# Minibinder design against Hemerythrin-like domain-containing protein

Target, Hemerythrin-like domain-containing protein: MSSANSDVVALILQDHRRMEELLRTMRNAEADRAGALAEFADLLVAHGEAEEEKVYPDLARREPVDEEDVEHGVHEHQEGNEALLALLEVSDTSSDRWDEKLEDLVSAVTHHLDEEERTLLNDAREHVPDARRAELAEAFTAARAAHLSAGCGTPDSVREIVAKGRREG

Starting minibinder: QSYAYKKYLKAVRKLIKSRELLAAVLASGDDSPASQKLIRKLERRIRRSKRDIVDFYAQWEAQQ

All structures and binding effects described here were predicted by computation, and none was measured in the laboratory.

## The surface around target E79, S107 and H111

Round 1 introduced K7R/F56Y into the starting binder, and predicted affinity was far lower. Binder K7, on helix 1, had formed a salt bridge with target E79, while F56, on helix 2, had rested against target H111. The variant could not be placed reliably on the target, so there were no new contacts to show which mutation was responsible. The starting sequence remained the template, the best design so far and the basis for the next round.

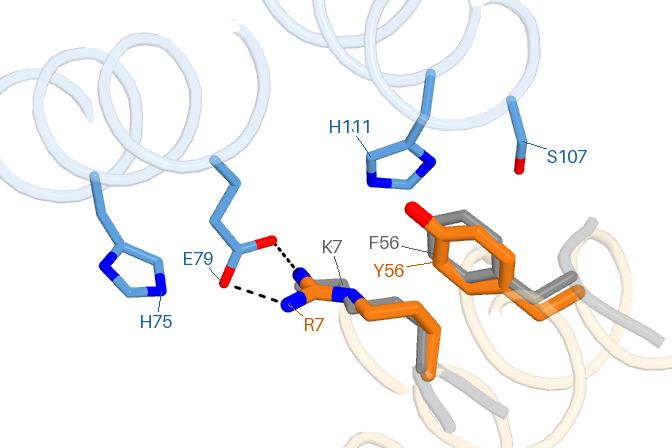
K7R/F56Y near target H75, E79, S107 and H111, with old side chains in gray, new ones in orange and target residues in blue. Throughout, dashed lines are the polar contacts of just the one model drawn; the text counts only contacts that most of the models share.

In round 2, E43R/D55W gave higher predicted affinity. Binder D55 had made a hydrogen bond to target H111, whereas the broad tryptophan ring lay across target T110, H111 and D114. Elsewhere, binder K41 and Q59 lost their packing against target E68 and S107, respectively. Position 43 had no lasting contact before or after, making W55 the likelier source of the gain, although neither mutation was tested alone. Both entered the template.

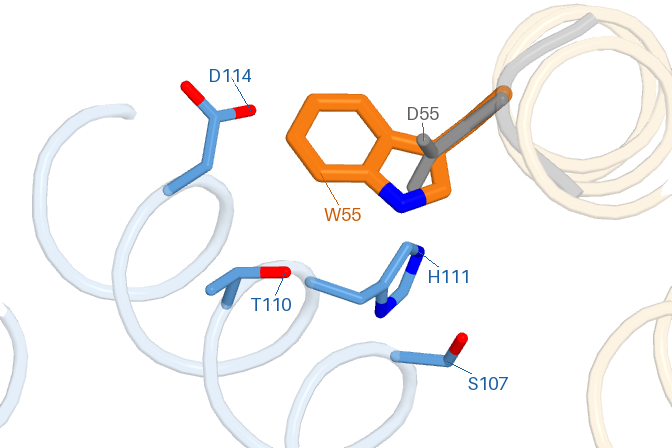
D55W beside target S107, T110, H111 and D114.

Round 3 paired K41I with Q59R, and the modelled affinity came out much lower. Binder K41 had only grazed target E68, and Q59 had been hydrogen-bonded to target S107. No dependable binding arrangement emerged for the variant. Arginine may have fitted poorly beside S107, but these modest contacts did not explain so large a loss. Neither mutation was kept.

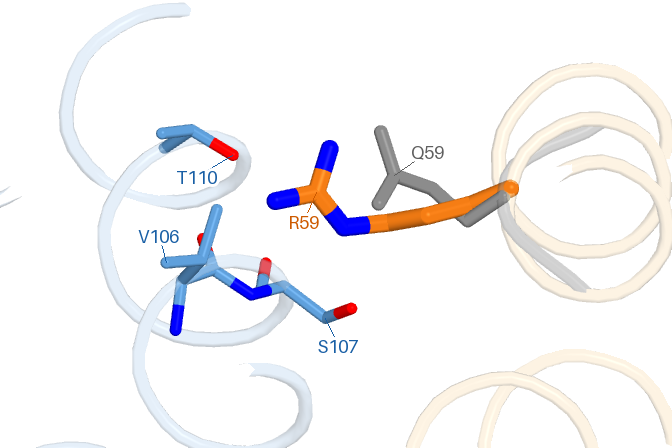
Q59R laid onto the earlier design's pose, with target V106, S107 and T110.

With Y3F in round 4, predicted affinity moved higher. Binder Y3 had sat against target E79, D104, S107 and A108, with a backbone hydrogen bond to D104 and another bond from its hydroxyl to E79. Phenylalanine preserved everything except the hydroxyl bond. Burying a polar group means stripping water from it, and the bond to E79 may not have repaid that cost. F3 was carried forward.

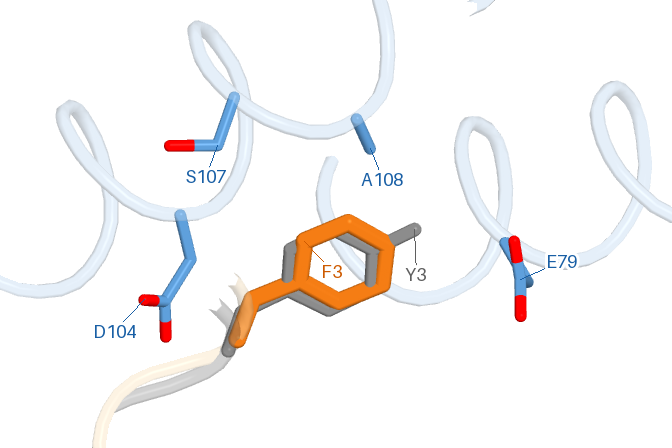
Y3F among target E79, D104, S107 and A108.

S35T, in round 5, left predicted affinity about the same. Neither serine nor threonine at this helix 2 position made a persistent contact with the target, so the extra methyl group presumably had nothing to act on. The template kept S35.

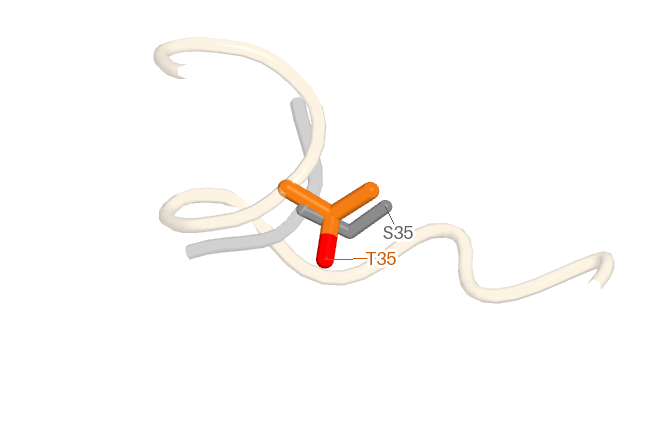
S35T on the binder, with no target residue close enough to draw.

## Side chains facing target H111 and its neighbors

Round 6 tested W55Y and returned a lower predicted affinity. The tyrosine still lay against target H111 and hydrogen-bonded to its backbone, but it lost the tryptophan's contacts with target T110 and D114. Binder R51 also traded its packing against target R118 for a salt bridge with target E115. The wider coverage of the indole ring appeared to be worth more than these new polar contacts, and W55 stayed.

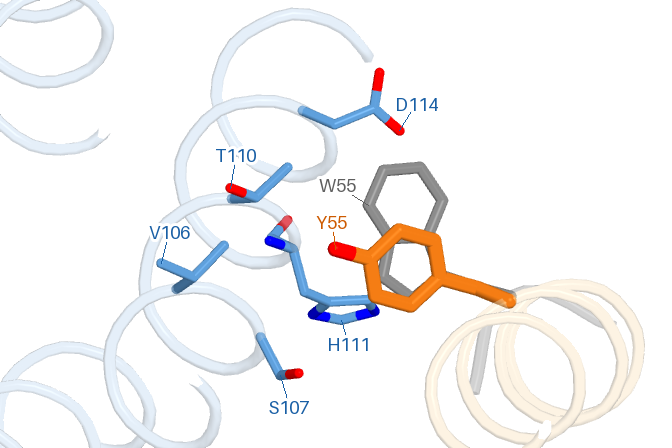
W55Y with target V106, S107, T110, H111 and D114.

For F56L in round 7, computed affinity was lower than the template's. Leucine touched target H111, as phenylalanine had, but the surrounding contacts changed. Binder K7 packed against target H111 instead of E79, and binder W55 lost contact with target D114. The flat ring of F56 may have suited the histidine better while also holding neighboring side chains in place. It was retained.

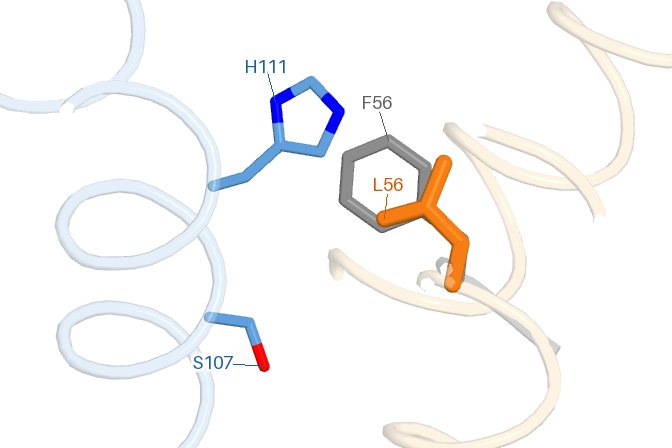
F56L next to target S107 and H111.

Round 8 combined F3Y/W55Y, with lower predicted affinity as the result. Binder Y3 regained its hydrogen bond to target E79, but lost the packing there and the backbone bond to target D104. Binder Y55 bonded to the backbone of target S107 and H111 while packing against H111 alone, and binder R51 again paired with target E115. The result agreed with rounds 4 and 6, which had each disfavored one of these tyrosines. The template was unchanged.

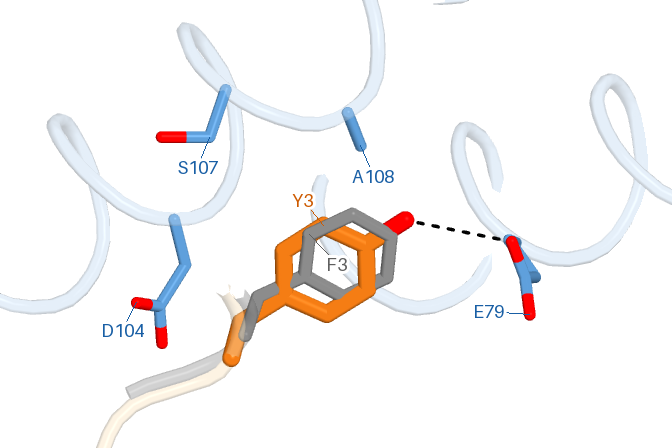
F3Y with target E79, D104, S107 and A108.

## Contacts near target D69, E79 and R118

R48H lowered the predicted affinity in round 9. In the template, binder R48 reached from helix 2 to form salt bridges with target D69 and E115 and to lie against target H72. Histidine only brushed E115. Being shorter and mostly uncharged at neutral pH, it probably could not span the two acidic groups or offset their charge. R48 stayed in place.

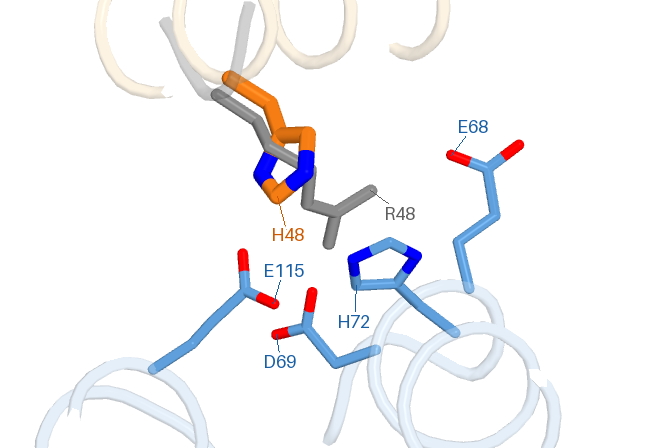
R48H near target E68, D69, H72 and E115.

When round 10 introduced F3L, the expected affinity was far lower. Binder F3 had covered target E79, D104, S107 and A108, whereas the leucine variant had no trustworthy bound structure. Since both phenylalanine and tyrosine had supported a defined complex, this site seemed to need a flat aromatic ring, which leucine's smaller, branched side chain could not imitate. The mutation was dropped.

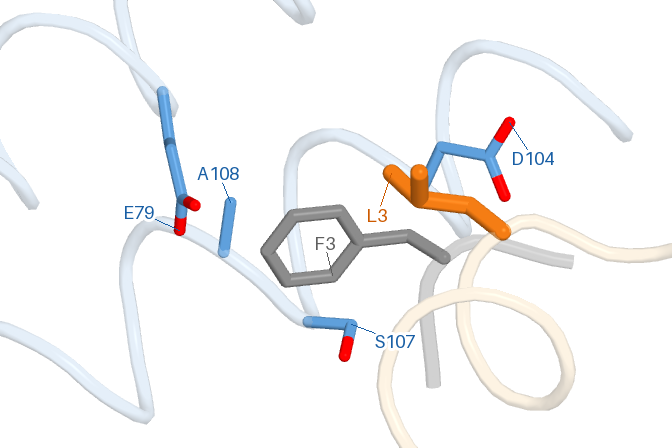
F3L alongside target E79, D104, S107 and A108.

Round 11 brought R51Y and a higher predicted affinity. Binder R51 had leaned on target R118, putting two positive charges close together. Tyrosine kept that packing with a neutral ring and added a hydrogen bond to target D114. Relief of the repulsion was a plausible cause, helped perhaps by the favorable way aromatic rings lie against arginine. Y51 became part of the template.

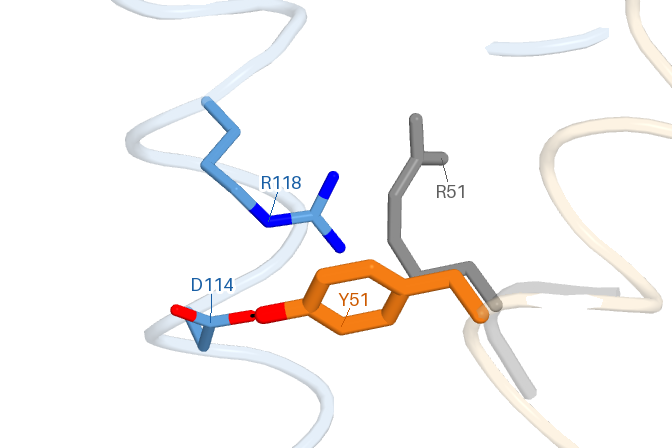
R51Y beside target D114 and R118.

Under K7R/Y51R in round 12, predicted affinity was lower. Binder R7 reproduced the lysine's packing and salt bridge with target E79. R51 gave up the bond to target D114 and put a positive charge back beside target R118. Binder W55 also lost contact with target T110, while Q59 gained packing against target S107. Undoing round 11 could account for the decline, so the effect of K7R itself remained unclear. Neither mutation was adopted.

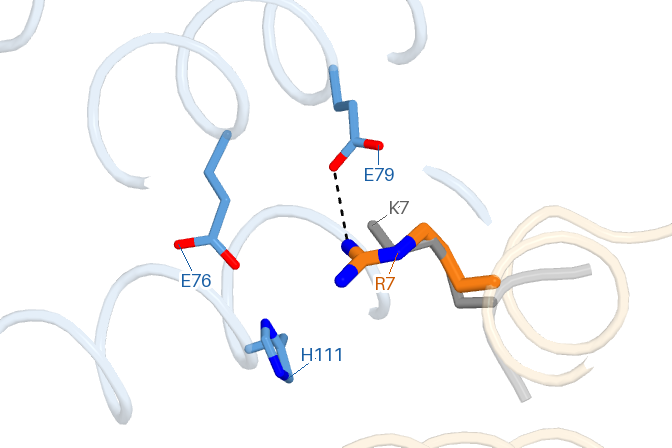
K7R near target E76, E79 and H111.

## The binder's outer surface and the edge at target D66

Round 13 tried E20A, which made no appreciable difference to predicted affinity. This helix 1 position had no regular partner on the target as either glutamate or alanine. Removing a negative charge away from the interface apparently offered little, even against an acidic binding site, and E20 was kept.

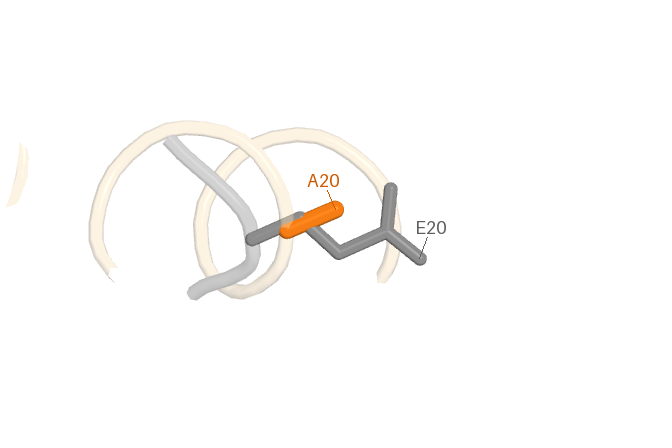
E20A on the binder, with no target residue near enough to appear.

In round 14, R44K/Q59T shifted the modelled affinity higher. Binder K44 kept the arginine's salt bridges with target D66, in a loop, and D69, in a helix, but no longer packed against D66. T59 only skimmed target S107, where glutamine had made a hydrogen bond, and binder R48 lost its packing against target H72. These lighter contacts did not explain the gain, and neither mutation could be credited separately. Both were carried into the template.

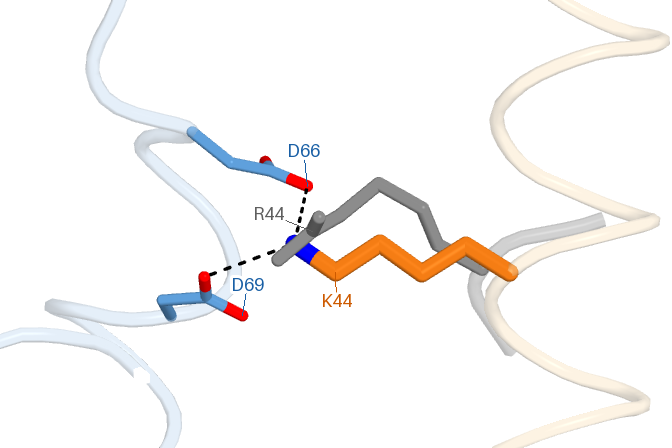
R44K with target D66 and D69.

After Q1M in round 15, predicted affinity was essentially unchanged. The binder's first residue lay in a loop and made no sustained target contact in either form, so the more hydrophobic methionine seemed to find no surface to cover. The template retained Q1.

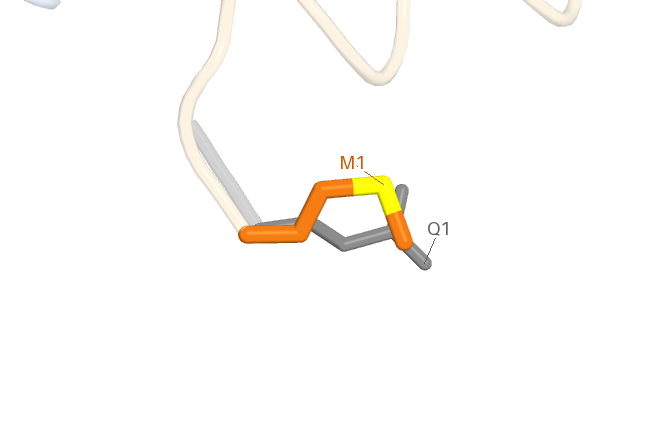
Q1M on the binder, too far from any target residue for one to be drawn.

Round 16 reversed a charge on helix 1 with K17E, and computed affinity held about level. Neither side chain engaged the target consistently. Together with round 13, this suggested that small changes in the binder's overall charge mattered less than the placement of charges at the interface. K17 remained.

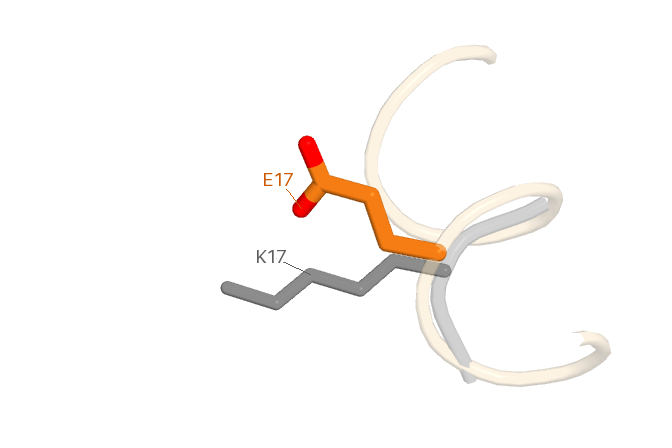
K17E on the binder, with no target residue within drawing range.

## Helix 2 against the target stretch from S107 to R118

D52L/T59I, tested in round 17, gave a far lower predicted affinity. Binder D52 had hydrogen-bonded to target H111, despite lying near the like charge of target E115. Leucine made only glancing contact with H111, and I59 was as marginal against target S107 as threonine had been. Binder R48 exchanged its salt bridge with target D69 for packing and a hydrogen bond at target H72, while binder K10 gained a bond to target H75. Losing the D52 bond and the D69 bridge was a likely cause, but the two mutations were not separated. Both were discarded.

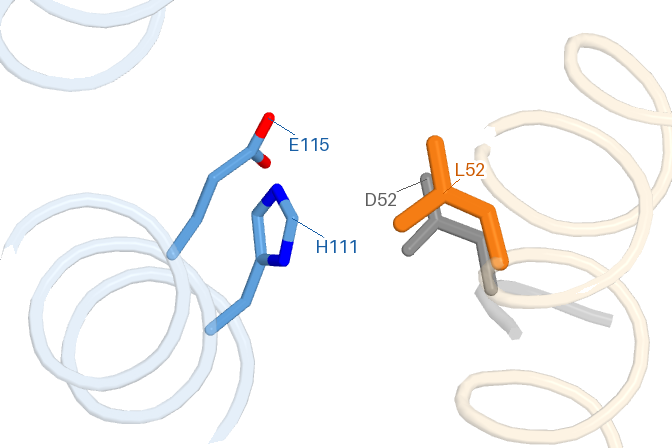
D52L beside target H111 and E115.

Round 18 made Y51F, and predicted affinity stayed about where it was. Phenylalanine kept the packing against target R118 but could not hydrogen-bond to target D114. This suggested that the gain in round 11 had come mainly from replacing a positive charge with an aromatic ring, with little help from the hydroxyl. The template kept Y51.

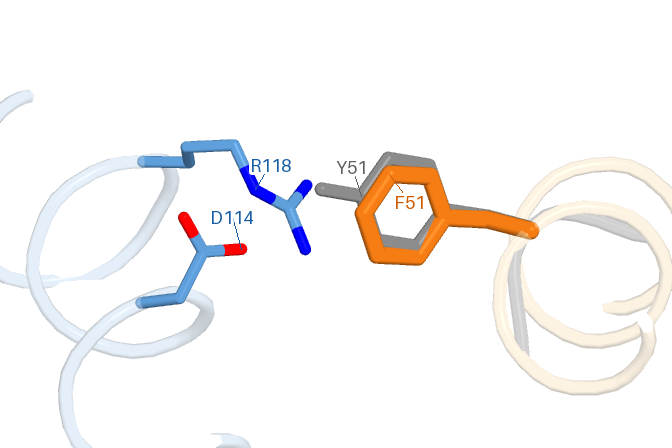
Y51F next to target D114 and R118.

## The interface as a whole

The best design was the template established in round 14, carrying Y3F/E43R/R44K/R51Y/D55W/Q59T. Its predicted affinity was far higher than that of the starting binder, and its interface was modelled with confidence.

Final minibinder: QSFAYKKYLKAVRKLIKSRELLAAVLASGDDSPASQKLIRKLRKRIRRSKYDIVWFYATWEAQQ

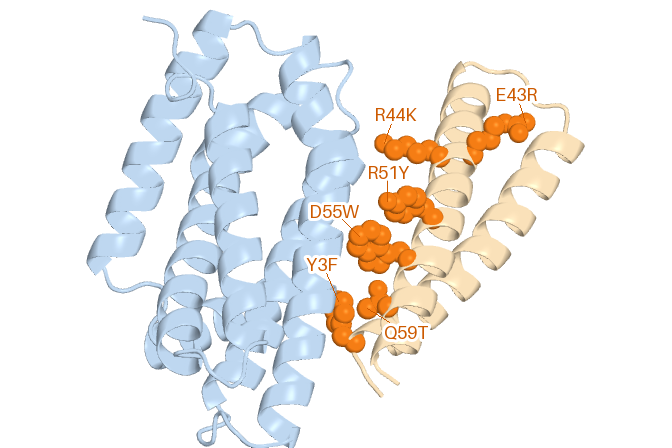
The final complex, with the target in pale blue, the binder in pale orange and side chains that differ from the start as orange spheres.

The predictions favored aromatic side chains at four binder positions. Position 3 did best with phenylalanine against target E79, D104, S107 and A108. Position 55 did best with tryptophan across target T110, H111 and D114, and position 56 with phenylalanine on H111. At position 51, either tyrosine or phenylalanine suited target R118.

Around these rings, the favored design met the target's acidic residues with long, positively charged side chains. Binder K7 paired with target E79, K44 with D66 and D69, R45 with E68, and R48 with D69 and E115. Of these, only R48 was tested by a single mutation. Hydrogen bonds from binder D52 to target H111 and from binder Q63 to target S107 completed the interface.

The predictions argued against leucine at binder positions 3 and 56, tyrosine in place of F3 or W55, histidine at 48, and arginine at 51 beside target R118. They also counselled caution with K7R/F56Y, K41I/Q59R and D52L/T59I, each strongly disfavored as a pair. Mutations away from the interface, at positions 1, 17, 20 and 35, made little difference. Overall, they favored preserving broad aromatic packing and well-placed salt bridges over trading either for an extra hydrogen bond.